# Side-chain recognition between a nanobody and a Pseudanabaena nuclease

The target was a nuclease from Pseudanabaena: MTATEISDRLTKLSEGLLFPSESEYPLEPFTWKSATLNRKTILTQSGKPAKTPIKEISLEELFAPVVTDQDWFEDADREIAQRFRDLQTAIATLENVQVFRLGKVKIDVYIIGAIGNDLVGLKTTVVET

The starting binder was a nanobody, numbered sequentially along its chain: EVQLVESGGGLVQPGRSLTLSCAASGSISSIYFMGWYRQAPGKQRELVAAIMGVRIYYADSVKGRFTISRDNAKNSIYLQMNSLRPEDTALYYCARADSYDWEQLYWGQGTQVTVSS

Structure prediction before any mutation:
Amino acid sequence: MTATEISDRLTKLSEGLLFPSESEYPLEPFTWKSATLNRKTILTQSGKPAKTPIKEISLEELFAPVVTDQDWFEDADREIAQRFRDLQTAIATLENVQVFRLGKVKIDVYIIGAIGNDLVGLKTTVVET
Amino acid sequence: EVQLVESGGGLVQPGRSLTLSCAASGSISSIYFMGWYRQAPGKQRELVAAIMGVRIYYADSVKGRFTISRDNAKNSIYLQMNSLRPEDTALYYCARADSYDWEQLYWGQGTQVTVSS
């Protein structure tokens, strides 16, 4: 499976999904061709200043709140949770998946995995005041 | 450690209003779930209202009468209870889950609401 094919799959699976926090933002797919994952690459591709705080978390930590059904969920809530579970499974097919949180308060979140010489993933934004 | 302190309960007549408050220690900016549960004698604890991200949920029995809100500057959530009924009589608990430890809920000690003629 190529980087383009995985990115197209992630696009389809994430279409219309909003990642919840104190705000809601879509998950936008990206491909960084011929790229190595490091701080410089993340800052260059995101367009963030060199001093931007970066914190790493796991994919499981990021997705835990959105993949867990609750007893009081209605059918629509369960369908959204299933979509996030399907998305998480597709992301996990990438190698060395890492999640990076850039900034404070309005935080850009990059979910990044490797395929061949390319990096593929999803970007969203969370608000935490 | 996260600590939750509820207040605002009391004895009121049917049709009256109360506002419950829940103050949290720690960073509320990392909290994904905050909610109010209640437990009447001999019954199971039930969700009353919750904030989950930007989404707000209400139990059917309280829709249109109760309003949940939050004030991040004060690390607090509130439950405005209007048009109270005897069936709302219960011990009301505040609950919280952190974004990264979703499987663990933190609970307050509860505040009693009694609605009686």

All structures and outcomes described here were computed predictions, and none came from an experiment.

## The CDR2 turn and the surface around target Trp72

The first variant, V54A, ranked far lower than the starting design. Binder Val54, in CDR2, had formed a main-chain hydrogen bond with target Ser21 while lying against Glu22, Ser23 and Glu24 of the same loop. With alanine, the nanobody could not be placed reliably on the target. Valine's branched side chain may have supported the backbone pairing in a way that a methyl group could not.

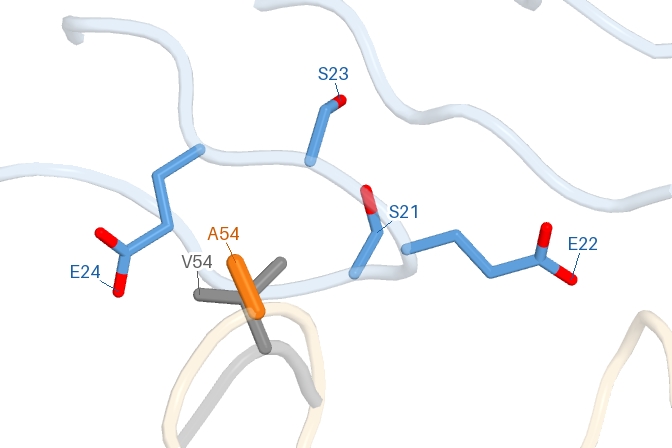
V54A beside target Ser21, Glu22, Ser23 and Glu24, with the old side chain in gray, the new one in orange and target residues in blue. Each close-up shows one of several predicted models, with close polar atoms joined by dashes; the discussion ignores those that don't recur across predictions.

F33W+A97Q brought a predicted gain and became the running best. In CDR1, Phe33 had touched only target Trp72, whereas the larger tryptophan also reached Gln70 and Phe73. In CDR3, Ala97 had made no steady contact, and glutamine merely grazed target Ala64, Pro65, Thr68 and Gln70. The nanobody shifted, bringing its Ser30, Ile31 and Ala50 against target Glu22, Pro65 and Trp72, respectively. This comparison alone could not divide the credit between the mutations.

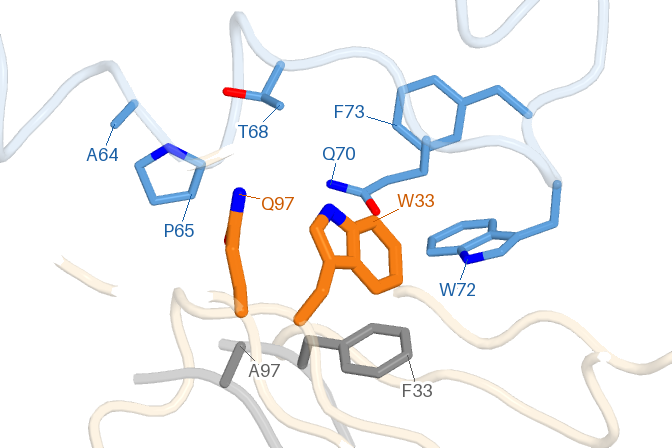
F33W+A97Q with target Ala64, Pro65, Thr68, Gln70, Trp72 and Phe73.

W102M ranked about level with the running best and was not kept. Binder Trp102, in CDR3, had rested on target Ala64 and Thr68; methionine covered both and added Pro65. A flexible nonpolar chain apparently served this patch as well as an aromatic ring.

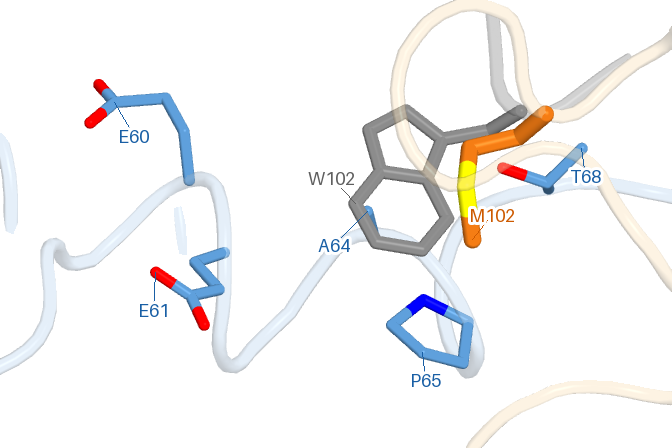
W102M near target Glu60, Glu61, Ala64, Pro65 and Thr68.

I31L+A50W produced a large predicted loss. Binder Ile31 had packed against target Pro65, but leucine only brushed that residue and others nearby. At binder position 50, tryptophan contacted target Trp72, as alanine already had, so its bulk won no new partner. Looser packing in CDR1 or crowding in CDR2 could have been responsible.

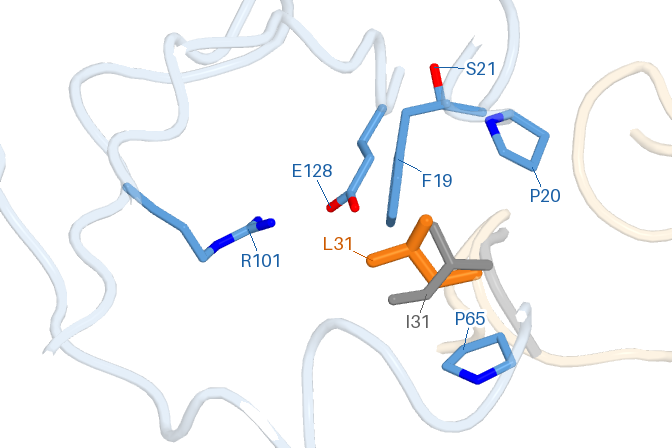
I31L among target Phe19, Pro20, Ser21, Pro65, Arg101 and Glu128.

The reversion W33F was inferior by the score. Phenylalanine retained target Trp72 but gave up Gln70 and Phe73, and binder Met52 left target Pro20 and Pro65 for Phe73. Because binder Gln97 stayed in place, this variant isolated an advantage of tryptophan over phenylalanine, plausibly its wider reach along the target loop.

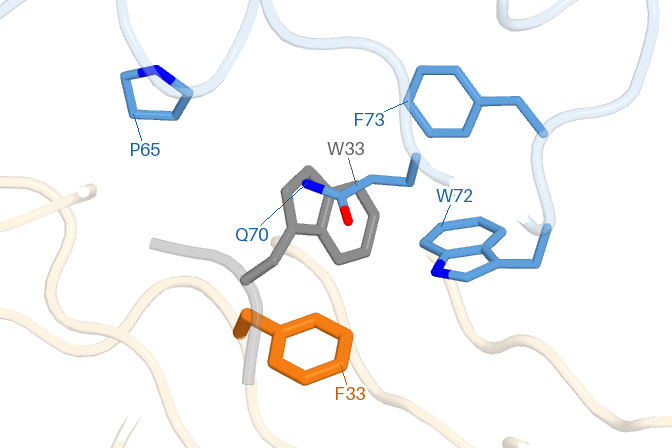
W33F with target Pro65, Gln70, Trp72 and Phe73.

## The surface around target Pro20 and Pro65

M52V ranked far below the running best. Binder Met52, in CDR2, had spanned target Pro20 and Pro65, two nonpolar rings from separate stretches of the chain. Valine is shorter and branches close to the backbone, so it may have been unable to bridge them, although no dependable model of the complex emerged to show this.

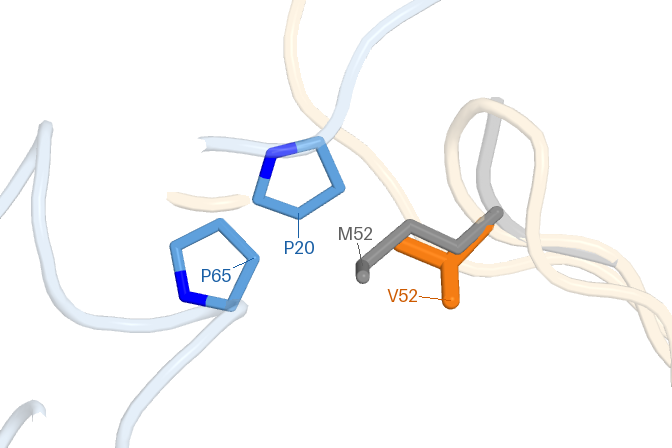
M52V with target Pro20 and Pro65.

S30D+Y57G was expected to reduce affinity. Binder Ser30, in CDR1, had touched target Glu22; aspartate held no lasting contact, possibly because the two negative charges repelled. In CDR2, glycine removed the ring that Tyr57 had laid against target Trp72. Either mutation could have caused the loss, which a new salt bridge between binder Lys63 and target Glu74 did not offset.

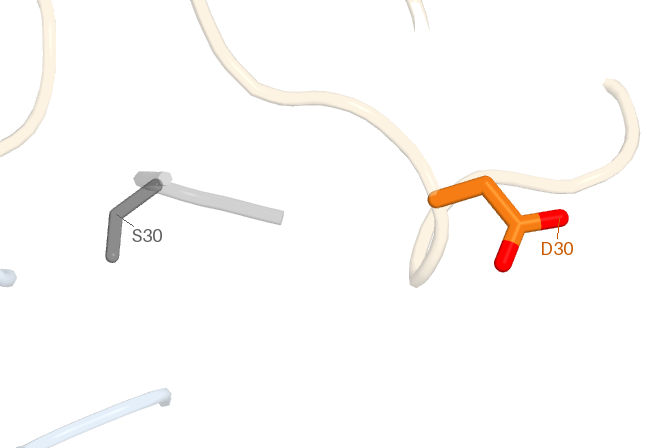
S30D with the old binder laid onto the new pose and no target residue near enough to be drawn.

S30W ranked higher and was carried forward with Trp33 and Gln97. Where serine had met only target Glu22, tryptophan lay against Phe19, Pro20, Ser21, Val126 and Glu128, and formed a hydrogen bond to Glu128. An indole offers a broad nonpolar face and an NH donor, which probably suited this hydrophobic patch with its acidic edge. Binder Arg55 also regained a salt bridge with target Asp77 that had been present at the start.

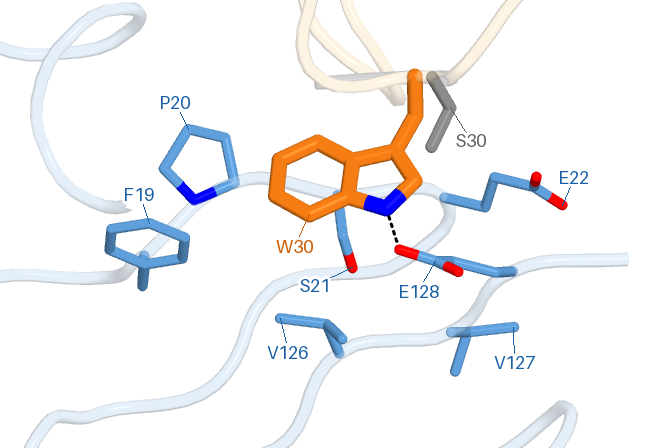
S30W among target Phe19, Pro20, Ser21, Glu22, Val126, Val127 and Glu128.

A predicted loss followed from I31L+W102M. Binder Leu31 reached target Phe19 and Leu62 as well as Pro65, while binder Met102 kept target Ala64 and Thr68 but lost Pro65. Since W102M had been neutral in an earlier background, suspicion fell on leucine, although it was never tested alone. Its broader contacts gave no clear explanation for the loss.

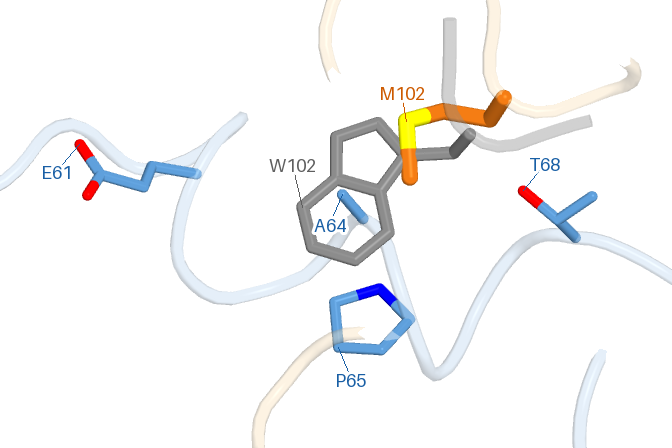
W102M beside target Glu61, Ala64, Pro65 and Thr68.

## CDR1 and CDR3 along the target helix and its adjoining loop

W33F, now made alongside Trp30, was far inferior by the score. Phenylalanine again held target Trp72 without Gln70 or Phe73. This time the nanobody also moved, and its Trp30 lost target Phe19, Pro20 and Val126. The larger penalty suggested that residue 33 helped to position the rest of CDR1, so that one mutation disturbed two patches.

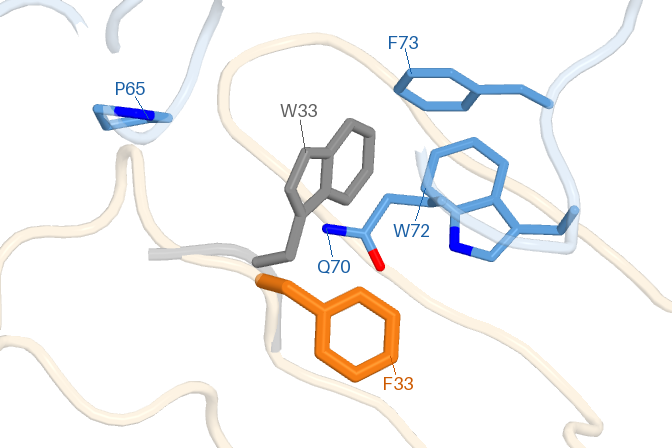
W33F beside target Pro65, Gln70, Trp72 and Phe73.

W102P left the ranking essentially unchanged, and Trp102 was retained. Of tryptophan's target partners, Ala64, Pro65 and Thr68, proline kept only Ala64. In the shifted pose, binder Trp33 and Gln97 formed hydrogen bonds to the target backbone and Tyr100 formed one to target Glu61, while binder Trp30 lost some packing and its bond to target Glu128. These changes may have cancelled out.

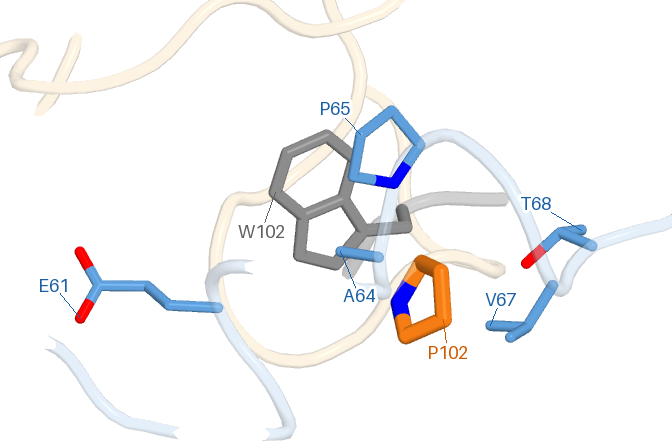
W102P near target Glu61, Ala64, Pro65, Val67 and Thr68.

I31T made no appreciable predicted difference and was not adopted. Binder Ile31 had rested on target Pro65, whereas threonine only skimmed Pro20 and Pro65, and the salt bridge from binder Arg55 to target Asp77 disappeared. Close packing at position 31 thus seemed dispensable. Threonine shares isoleucine's branching at the beta carbon, which leucine lacks, so shape may have mattered more than hydrophobicity.

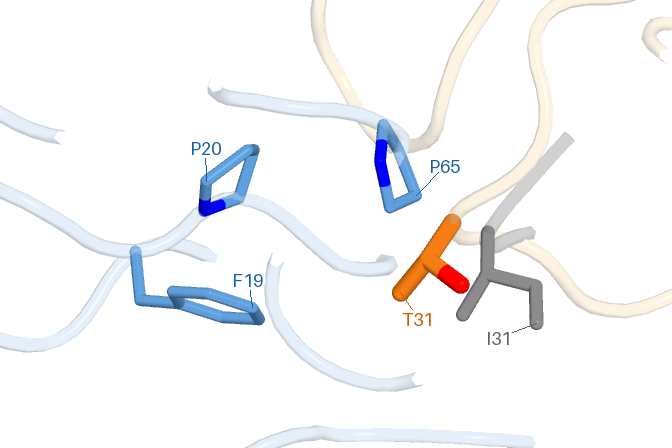
I31T with target Phe19, Pro20 and Pro65.

## The target segment from Phe19 to Glu24

V54Q was expected to reduce affinity sharply. Like valine, glutamine paired its backbone with target Ser21 and lay against Glu22, Ser23 and Glu24; it even added a hydrogen bond to the Glu22 backbone. These local contacts did not explain the result. Elsewhere, binder Arg55 left target Pro20, and binder Asn72 lost its bond to the backbone of target Thr129. Together with V54A, this suggested a preference for valine's compact, branched shape.

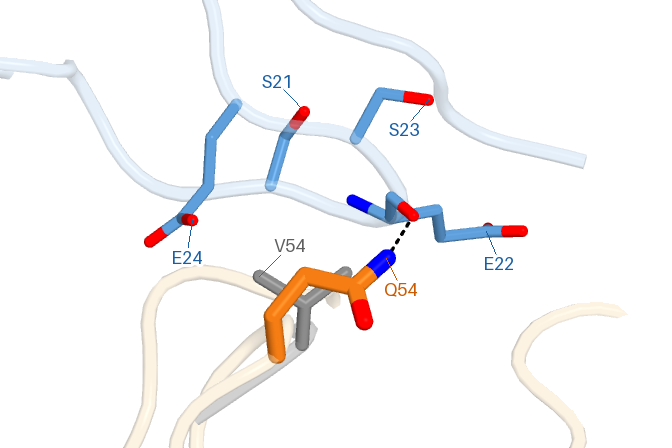
V54Q beside target Ser21, Glu22, Ser23 and Glu24.

With G53P, the design ranked far lower. Binder Gly53, in CDR2, had only lightly touched target Ser21 and Glu22, yet the proline variant had no trustworthy docked arrangement. Proline restricts backbone angles and adds bulk, and either could have disrupted the turn that presented binder Val54.

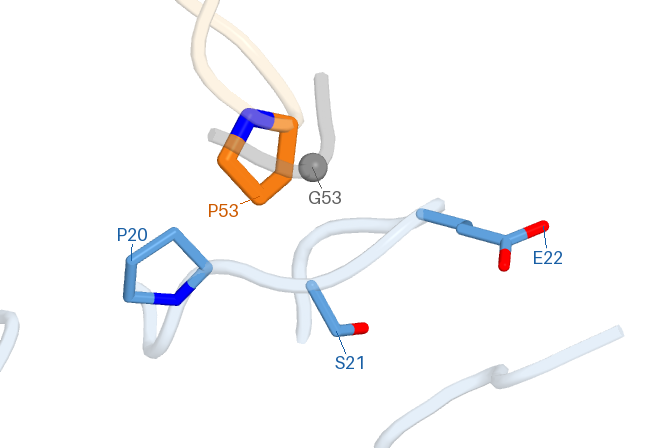
G53P near target Pro20, Ser21 and Glu22.

W30Y gave a predicted loss. In CDR1, tyrosine still contacted target Phe19, Ser21 and Glu128, but it missed Pro20 and Val126 and made no hydrogen bond to Glu128. Being aromatic and carrying a donor was apparently insufficient: the indole's larger area and the placement of its NH seemed to fit this patch better.

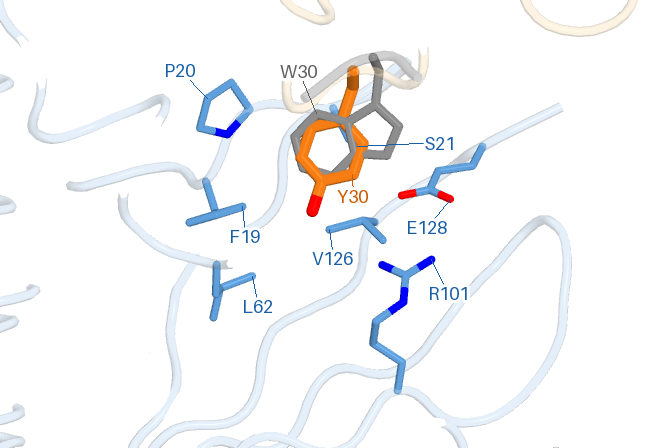
W30Y among target Phe19, Pro20, Ser21, Leu62, Arg101, Val126 and Glu128.

G53E was far inferior to the running best by the score. Glycine's glancing approach to target Ser21 and Glu22 gave way to a complex too uncertain to interpret. Repulsion from Glu22 was possible, but uncharged proline had also fared badly. The simpler inference was that binder position 53 needed glycine's small size or backbone freedom.

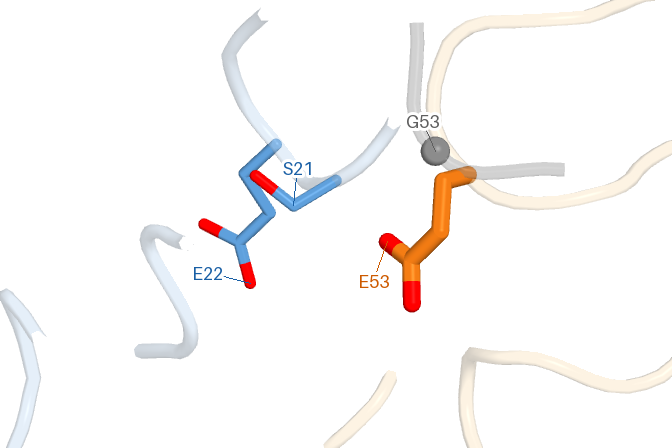
G53E beside target Ser21 and Glu22.

## The target segment from Gln70 to Asp77

R55S ranked lower. Binder Arg55, in CDR2, had both leaned on target Pro20 and formed a salt bridge with Asp77, whereas serine found no stable partner. Binder Met52 also lost target Pro20, and binder Trp102 lost target Thr68. Since the salt bridge had vanished without penalty in I31T, arginine's length and packing may have counted for more than that charge pair.

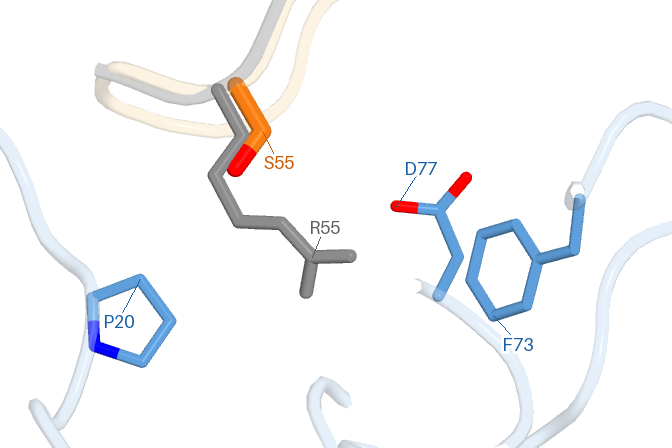
R55S with target Pro20, Phe73 and Asp77.

W33N was superior by the score and became the running best. Binder Trp33 had packed against target Gln70, Trp72 and Phe73; asparagine gave up Phe73 but kept the other two and formed hydrogen bonds to both. The nanobody shifted, its Met52 gaining target Gln70 and Trp72 in place of Pro20, and its Trp30 gaining target Pro65 in place of Val126. The salt bridge to target Asp77 was lost. Tryptophan and asparagine both engaged Gln70 as well as Trp72, which phenylalanine never did, and this may explain their order better than size.

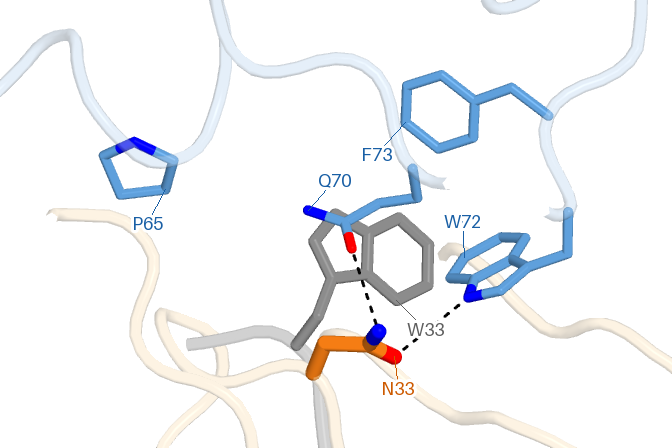
W33N with target Pro65, Gln70, Trp72 and Phe73.

## The interface as a whole

The best design overall carried S30W+F33N+A97Q. It ranked far higher than the starting nanobody, and its interface was predicted with confidence.

Its sequence was: EVQLVESGGGLVQPGRSLTLSCAASGSISWIYNMGWYRQAPGKQRELVAAIMGVRIYYADSVKGRFTISRDNAKNSIYLQMNSLRPEDTALYYCARQDSYDWEQLYWGQGTQVTVSS

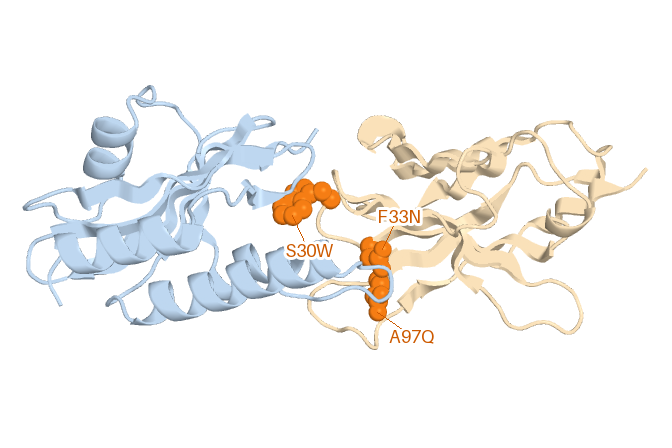
The whole final complex, with the target in pale blue, the binder in pale orange and the side chains that differ from the start as orange spheres.

The predictions favored a binder that held two regions of the target at once. Around target Phe19 and Glu128, they preferred tryptophan at binder position 30 to serine or tyrosine, apparently for its broad face and hydrogen bond. The adjoining loop, from target Ser21 to Glu24, was best met by binder Gly53 and Val54, with framework Arg70 and Asn72 supplying polar partners for target Glu22 and Thr129.

At target Gln70 and Trp72, the predictions favored a side chain at binder position 33 that engaged both, and asparagine's small amide was the best tried. Binder Leu47, Ala50 and Tyr57 also lay against Trp72, while the long side chains of binder Met52 and Arg55 linked it to target Pro65. Binder position 102 tolerated methionine or proline, and position 31 tolerated threonine; the separate value of binder Gln97 remained unknown.

The changes to avoid in the binder, according to these predictions, were replacing Gly53 or Val54, shortening Met52 or Arg55, and returning to phenylalanine at position 33. I31L, A50W, S30D and Y57G also warranted caution, although each ranked lower only as part of a pair.